The binder covers a surface of a thiol-disulfide isomerase-like protein from Pseudomonadota that is built mostly from loops. A tryptophan and a proline offer nonpolar packing, exposed backbone offers hydrogen bonds, and charged side chains lie around them. The design is a 73-residue minibinder. All structures and binding effects described here are computed, not measured.

Target sequence: MIKMFRVFLMCITGLGVLQNAYSANASVQVIDEQLADAALNDLASGAGKLAQFRGKPLLINVWASWCGPCREEMGSLERLAKRYDGKQINIIGISTDDDRSAALAYLKRAGITFRNYIDRNLVLEKILRADRLPLTVLVDADGRVIKRIYGSRNWDSPEATNLITQAFRLGAR

Starting binder sequence: MTEEEMIKEAKEILKKLESDRTKASMEKGSSKDKYYIYIERKGEKYSTMFNIRFYKDLEKLLELLKKLLEEYQ

Here is the predicted structure of the unmutated complex.
Amino acid sequence: MIKMFRVFLMCITGLGVLQNAYSANASVQVIDEQLADAALNDLASGAGKLAQFRGKPLLINVWASWCGPCREEMGSLERLAKRYDGKQINIIGISTDDDRSAALAYLKRAGITFRNYIDRNLVLEKILRADRLPLTVLVDADGRVIKRIYGSRNWDSPEATNLITQAFRLGAR
Amino acid sequence: MTEEEMIKEAKEILKKLESDRTKASMEKGSSKDKYYIYIERKGEKYSTMFNIRFYKDLEKLLELLKKLLEEYQ
């Protein structure tokens, strides 16, 4: 239950300025965010549900075939998936395309092999907060959001590897 | 606010987002009703899409752009 705004204000107010408390609230995610269980509509992997991936860390990549920056990163994400998917973590893609055939054609052209679903009704867009693409959401084994990463990345880089291994605590296993 | 006024405001915010560190543009899609927003800032690239037929899409776009303008200063 969120009473944190008043309690947080009391805990932080060395100088007692409400504007400082607002700034602190804006910089900190206050709520422990459990992802709702939602349907995963078939694109290339059959239908499913988000909760089926609990038990392992999960990387969700939200993309669309019309999204240039999404296409730029997808090759590096495929290489990341070859190393990690189905092993220490699960990796899935969710297309926000209106046109299922356009999304499927892109996956085939790009040689993408990891599991993908489509969110034509934009239910997952709301749950994941995919207001701009690409978005990568890191989710722990219990279904809690660890981190949201907006914008294209080289997922096959040392920086991305460190980000993923730290977020998912892979080195401690 | 009318759809035309909201689109005009979105274009004005995109212009204000432009800087040495930020590129921001709007492109019309192959569908008459779809527009694509492109943003690149400090090497990070992303896009969003909206459909001008849906007032709620325009509201969400303006909300996003105003948030980014505040964050990017």

The binder's third strand, residues 44 to 49, runs across this surface and forms backbone hydrogen bonds with target Leu133 and Ser152. Its second strand reaches target Trp66, Pro69 and Asp98, while its second helix meets target Glu125 and Asp131. Each variant is made from, and compared with, the best design so far, called the template.

## Variant 1: p.Leu64Lys

The bottom line on p.Leu64Lys is much poorer predicted binding. Leu64, in the binder's second helix, rests against target Asp131. Lysine might seem a natural partner for that aspartate, but the variant has no reliably modelled binding mode. Lost nonpolar packing may be responsible, perhaps compounded by repulsion from target Arg132. The starting design remains the template.

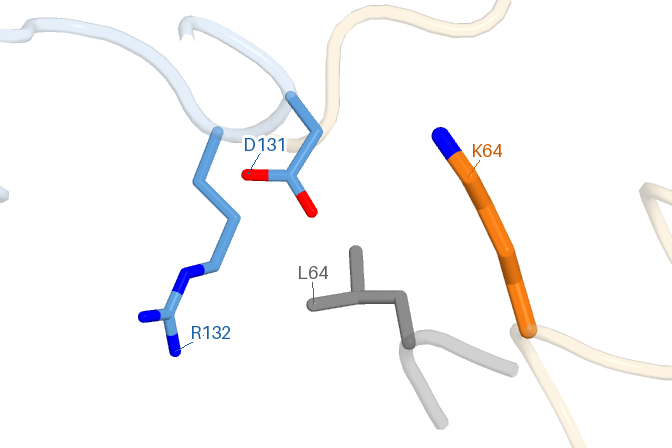
Close-up of p.Leu64Lys with target Asp131 and Arg132, showing the old side chain in gray, the new one in orange and target residues in blue. Each close-up shows one of several predicted models, with close polar atoms joined by dashes; some don't hold up in repeat predictions, and the text doesn't count them.

## Variant 2: p.Leu64Tyr

The p.Leu64Tyr mutation severely compromises predicted affinity. The leucine beside target Asp131 gives way to a large aromatic ring, and again the binder cannot be placed with confidence. Since tyrosine is neutral, charge cannot explain both results, and the size and shape of leucine probably matter. Leu64 stays.

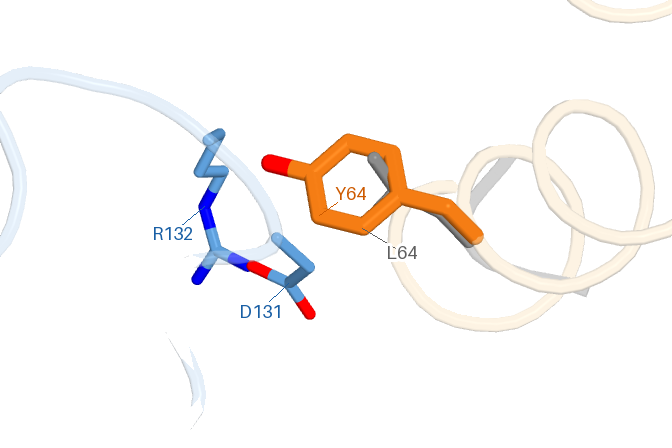
The p.Leu64Tyr variant laid onto the template's pose, beside target Asp131 and Arg132.

## Variant 3: p.Tyr46Phe

The p.Tyr46Phe variant is predicted to associate with the target more readily than the template. Either ring at this third-strand position lies against target Arg132 and Gly151, so the contacts do not explain the gain. Possibly, removing the hydroxyl saves the cost of partly burying a polar group. Phe46 enters the template.

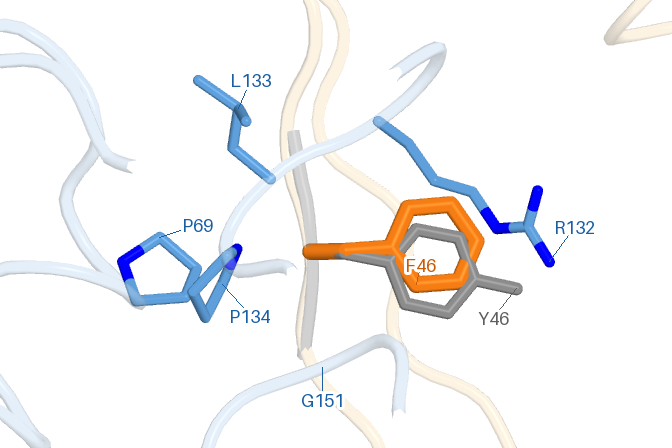
Close-up of p.Tyr46Phe among target Pro69, Arg132, Leu133, Pro134 and Gly151.

## Variant 4: p.Met49Glu

For p.Met49Glu, the verdict is far weaker computed binding. Met49, in the binder's third strand, leans on target Trp66, whereas the glutamate variant yields no trustworthy complex. A carboxylate is a poor partner for an aromatic face and may also be repelled by target Asp98. The template keeps methionine.

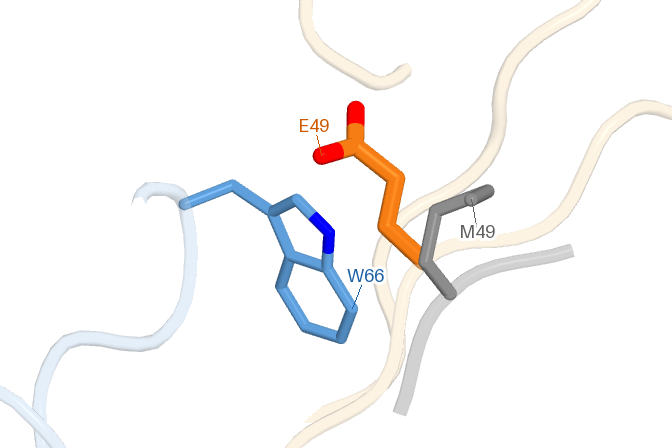
The p.Met49Glu variant superimposed on the template's pose, with target Trp66.

## Variant 5: p.Glu44Ile

The p.Glu44Ile mutation boosts predicted affinity. Binder Glu44, in the third strand, forms a salt bridge with target Arg153, while isoleucine packs against both that arginine and target Gly151. Exposed salt bridges often contribute little because water competes for both charges, so nonpolar contact from a residue well suited to strands may be worth more. Ile44 is carried forward with Phe46.

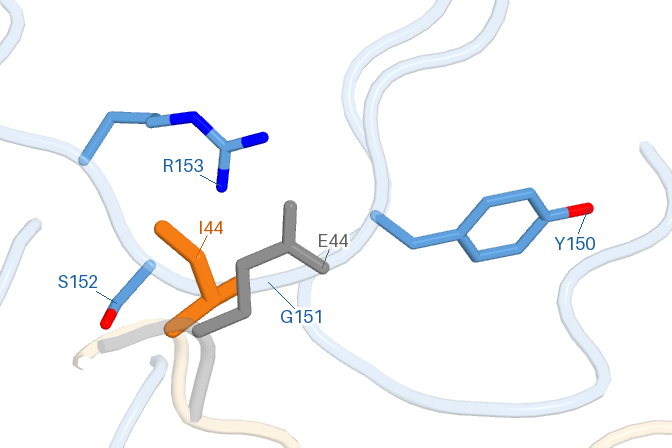
Close-up of p.Glu44Ile alongside target Tyr150, Gly151, Ser152 and Arg153.

## Variant 6: p.Thr48Phe

The net result of p.Thr48Phe is poorer predicted binding. Thr48, in the binder's third strand, hydrogen bonds to the backbone of target Asp131 and touches target Arg132. Phenylalanine keeps the arginine contact but has no hydroxyl for the hydrogen bond. The salt bridge from binder Lys67 to target Asp131 also disappears, suggesting that the ring disturbs its surroundings. Thr48 is retained.

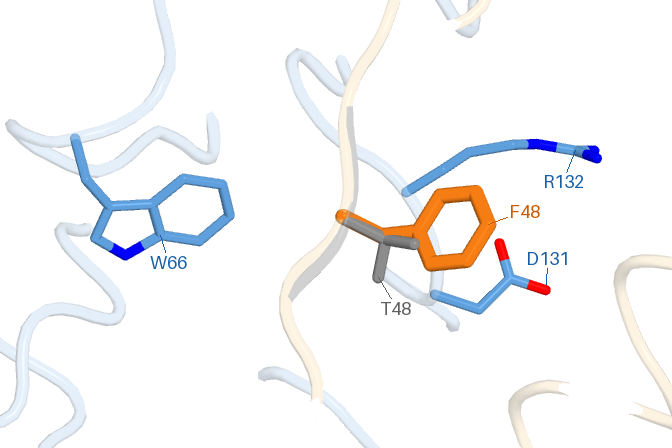
Close-up of p.Thr48Phe with target Trp66, Asp131 and Arg132.

## Variant 7: p.Lys45Val

The p.Lys45Val mutation sharply reduces modelled affinity. From the third strand, binder Lys45 contacts target Pro69, pairs its charge with target Glu72 and shares a backbone hydrogen bond with target Ser152. With valine, no dependable arrangement emerges. Valine could in principle keep the backbone bond, so the likelier cause is the loss of lysine's reach and charge. The template is unchanged.

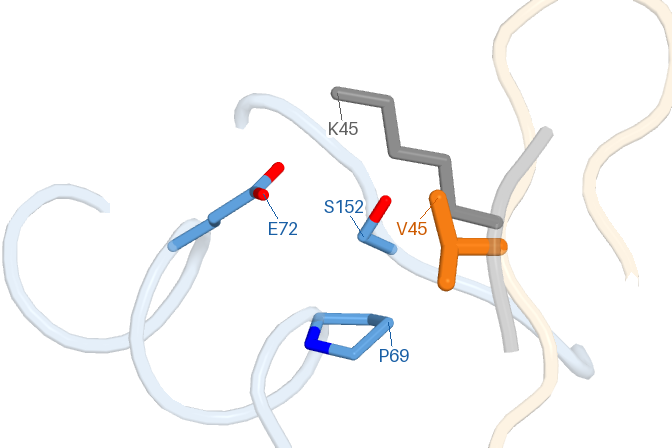
The p.Lys45Val variant laid onto the template's pose, near target Pro69, Glu72 and Ser152.

## Variant 8: p.Met49Ile

Carrying p.Met49Ile, the binder is expected to associate far less readily than the template. Isoleucine still touches target Trp66, as methionine does, but binder Lys67 loses its salt bridge to target Asp131. These contacts hardly account for so large a drop. A side chain that branches next to the backbone may fit less well than flexible methionine and shift the binder. Met49 stays.

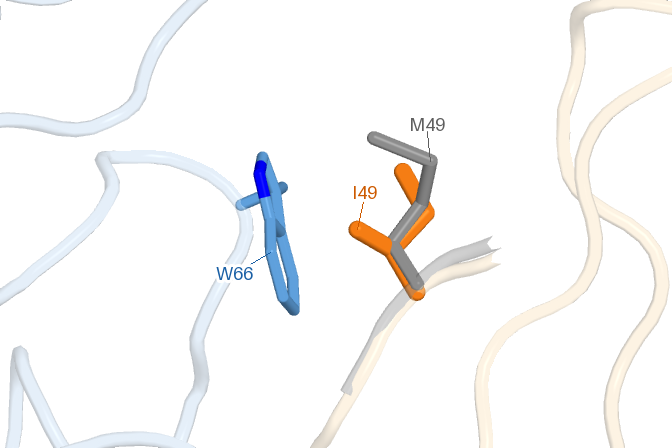
Close-up of p.Met49Ile beside target Trp66.

## Variant 9: p.Thr48Trp

The bottom line on p.Thr48Trp is much weaker computed binding. Tryptophan lies against target Asp131, giving up both threonine's hydrogen bond to that residue's backbone and its contact with target Arg132. Together with the phenylalanine result, this suggests a site suited to a small hydrogen-bonding side chain. The mutation is dropped.

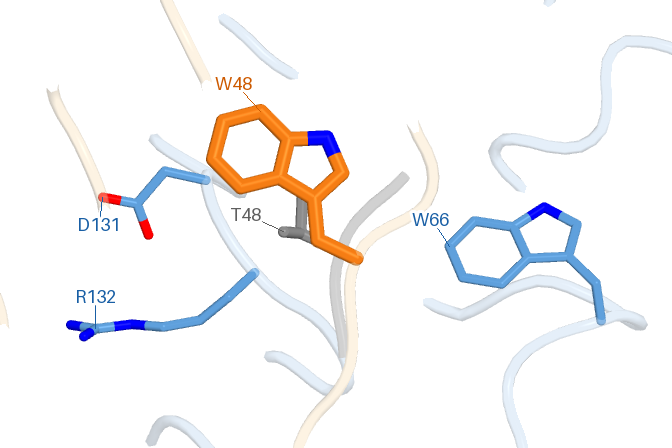
Close-up of p.Thr48Trp with target Trp66, Asp131 and Arg132.

## Variant 10: p.Lys34Arg

The p.Lys34Arg mutation leaves predicted affinity about the same. From the binder's second strand, either residue forms a salt bridge with target Asp98. The two positive groups appear interchangeable here, and the template keeps Lys34.

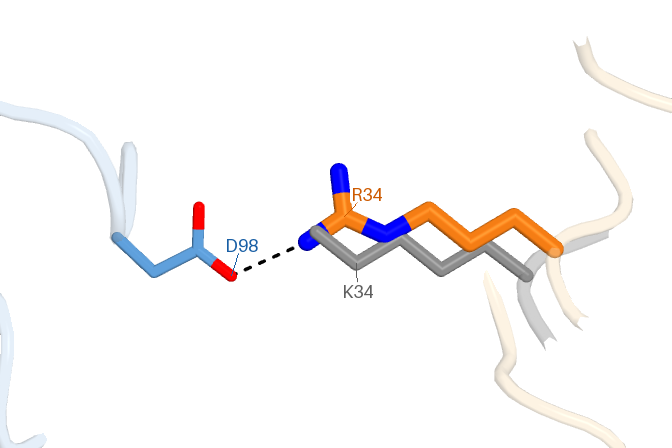
Close-up of p.Lys34Arg with target Asp98.

## Variant 11: p.Ser47Ala

The p.Ser47Ala variant is modelled as associating more readily than the template. In the middle of the binder's third strand, both residues form a backbone hydrogen bond with target Leu133. Alanine also nestles against target Trp66 and Pro69, nonpolar neighbours that plausibly suit a methyl group better than a hydroxyl. Ala47 joins Ile44 and Phe46 in the template.

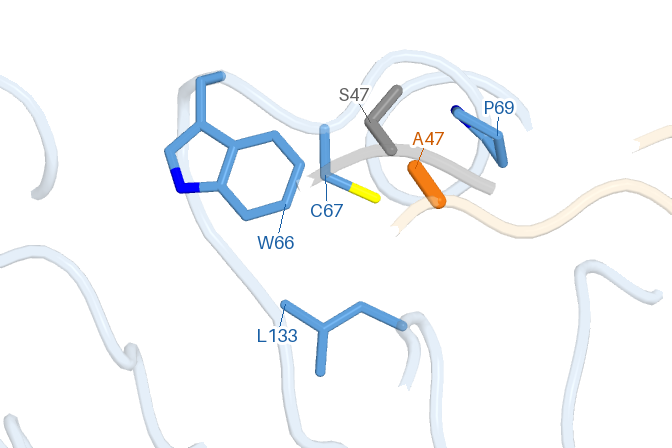
Close-up of p.Ser47Ala among target Trp66, Cys67, Pro69 and Leu133.

## Variant 12: p.Met49Arg

For p.Met49Arg, the verdict is essentially unchanged predicted binding. Arginine preserves methionine's contact with target Trp66 and adds a salt bridge to target Asp98, with no net benefit. Its long chain, unbranched near the backbone, may mimic methionine while avoiding the shape of isoleucine and the negative charge of glutamate. Met49 remains.

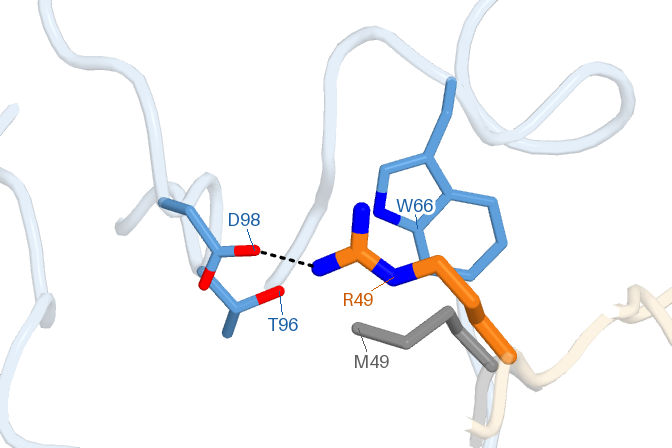
Close-up of p.Met49Arg with target Trp66, Thr96 and Asp98.

## Variant 13: p.Tyr38Ser

The p.Tyr38Ser mutation largely spares computed affinity. In the current template, second-strand Tyr38 hydrogen bonds to the backbone of target Trp66 and rests on target Pro69. Serine makes no persistent contact with the target, so the contacts do not explain the tolerance. An interaction can look convincing yet contribute little overall. With no gain from the change, Tyr38 stays.

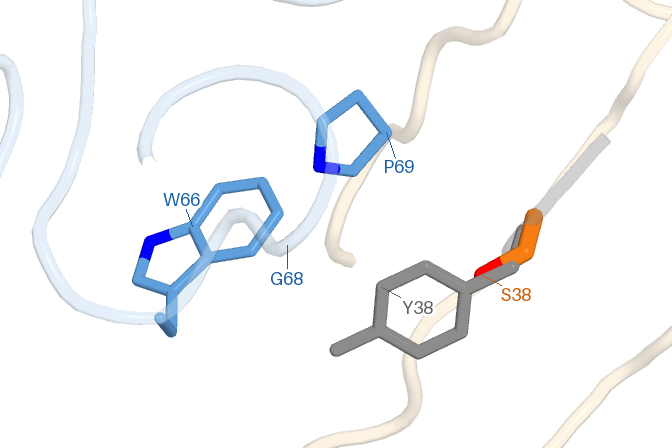
Close-up of p.Tyr38Ser near target Trp66, Gly68 and Pro69.

## Variant 14: p.Phe46Asn

With p.Phe46Asn, the binder is predicted to associate less readily than the template. Both side chains touch target Arg132, but asparagine is smaller and more polar. As with tyrosine, polarity may carry a cost here, and asparagine also offers less surface for packing. Phe46 is kept.

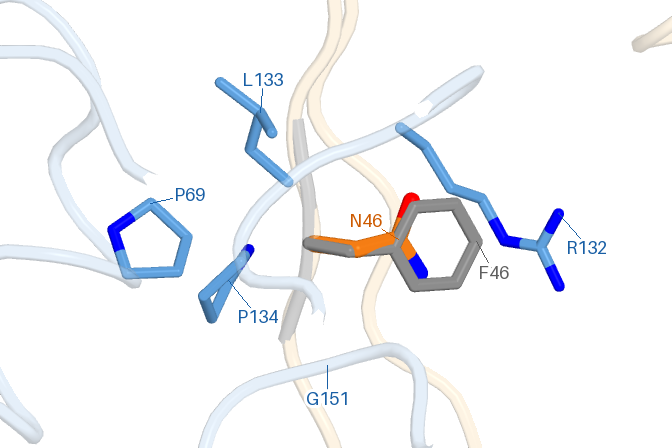
Close-up of p.Phe46Asn among target Pro69, Arg132, Leu133, Pro134 and Gly151.

## Variant 15: p.Thr48Phe

The net result of p.Thr48Phe, now on the template containing Ala47, is again poorer predicted binding. The ring maintains contact with target Arg132 but forfeits the hydrogen bond to the backbone of target Asp131. That loss is common to both backgrounds, which strengthens the inference that the bond matters. Thr48 stays.

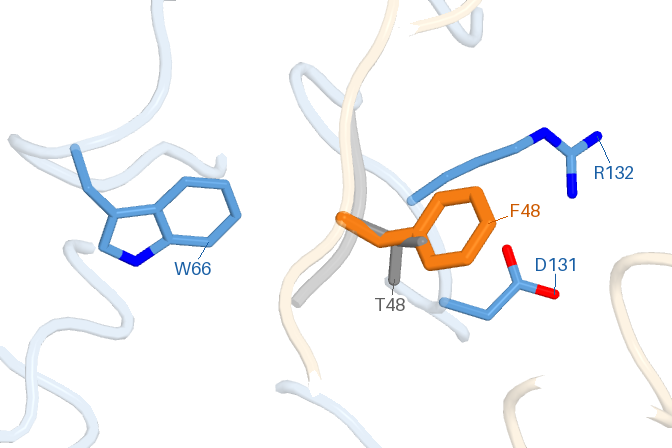
Close-up of p.Thr48Phe beside target Trp66, Asp131 and Arg132.

## The resulting design

The best design combines p.Glu44Ile/p.Tyr46Phe/p.Ser47Ala, each introduced in its own step and all in the third strand. Its interface is modelled with confidence, and its predicted binding is far better than that of the starting design.

Final binder sequence: MTEEEMIKEAKEILKKLESDRTKASMEKGSSKDKYYIYIERKGIKFATMFNIRFYKDLEKLLELLKKLLEEYQ

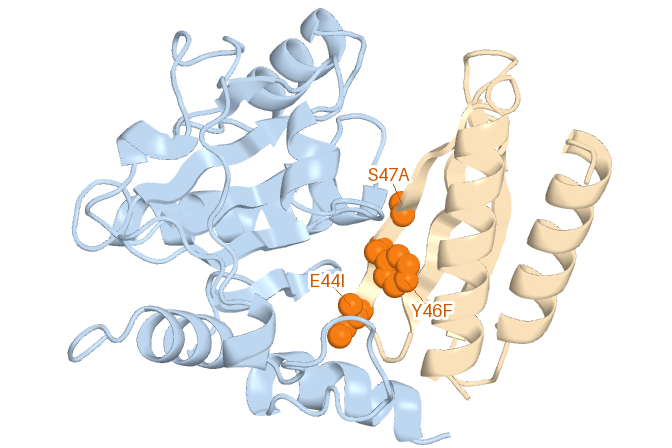
The whole final complex, with the target in pale blue, the binder in pale orange and the side chains changed by p.Glu44Ile/p.Tyr46Phe/p.Ser47Ala as orange spheres.

For this target, the predictions favor a binder strand that pairs with the backbone of target Leu133 and Ser152 and presents well-fitted nonpolar side chains. These are isoleucine at binder position 44 against target Gly151 and Arg153, phenylalanine at 46 against target Arg132, and alanine at 47 against target Trp66 and Pro69. Polar residues are favored at binder position 45, where lysine reaches target Glu72, and at 48, where threonine bonds to the backbone of target Asp131.

Binder position 49 appears to need a long, flexible side chain over target Trp66, either methionine or arginine, and position 64 does best with leucine. Position 34 accepts either lysine or arginine, and 38 tolerates serine. The predictions argue against bulky aromatics at binder position 48, glutamate or isoleucine at 49, valine at 45, asparagine at 46, and lysine or tyrosine at 64.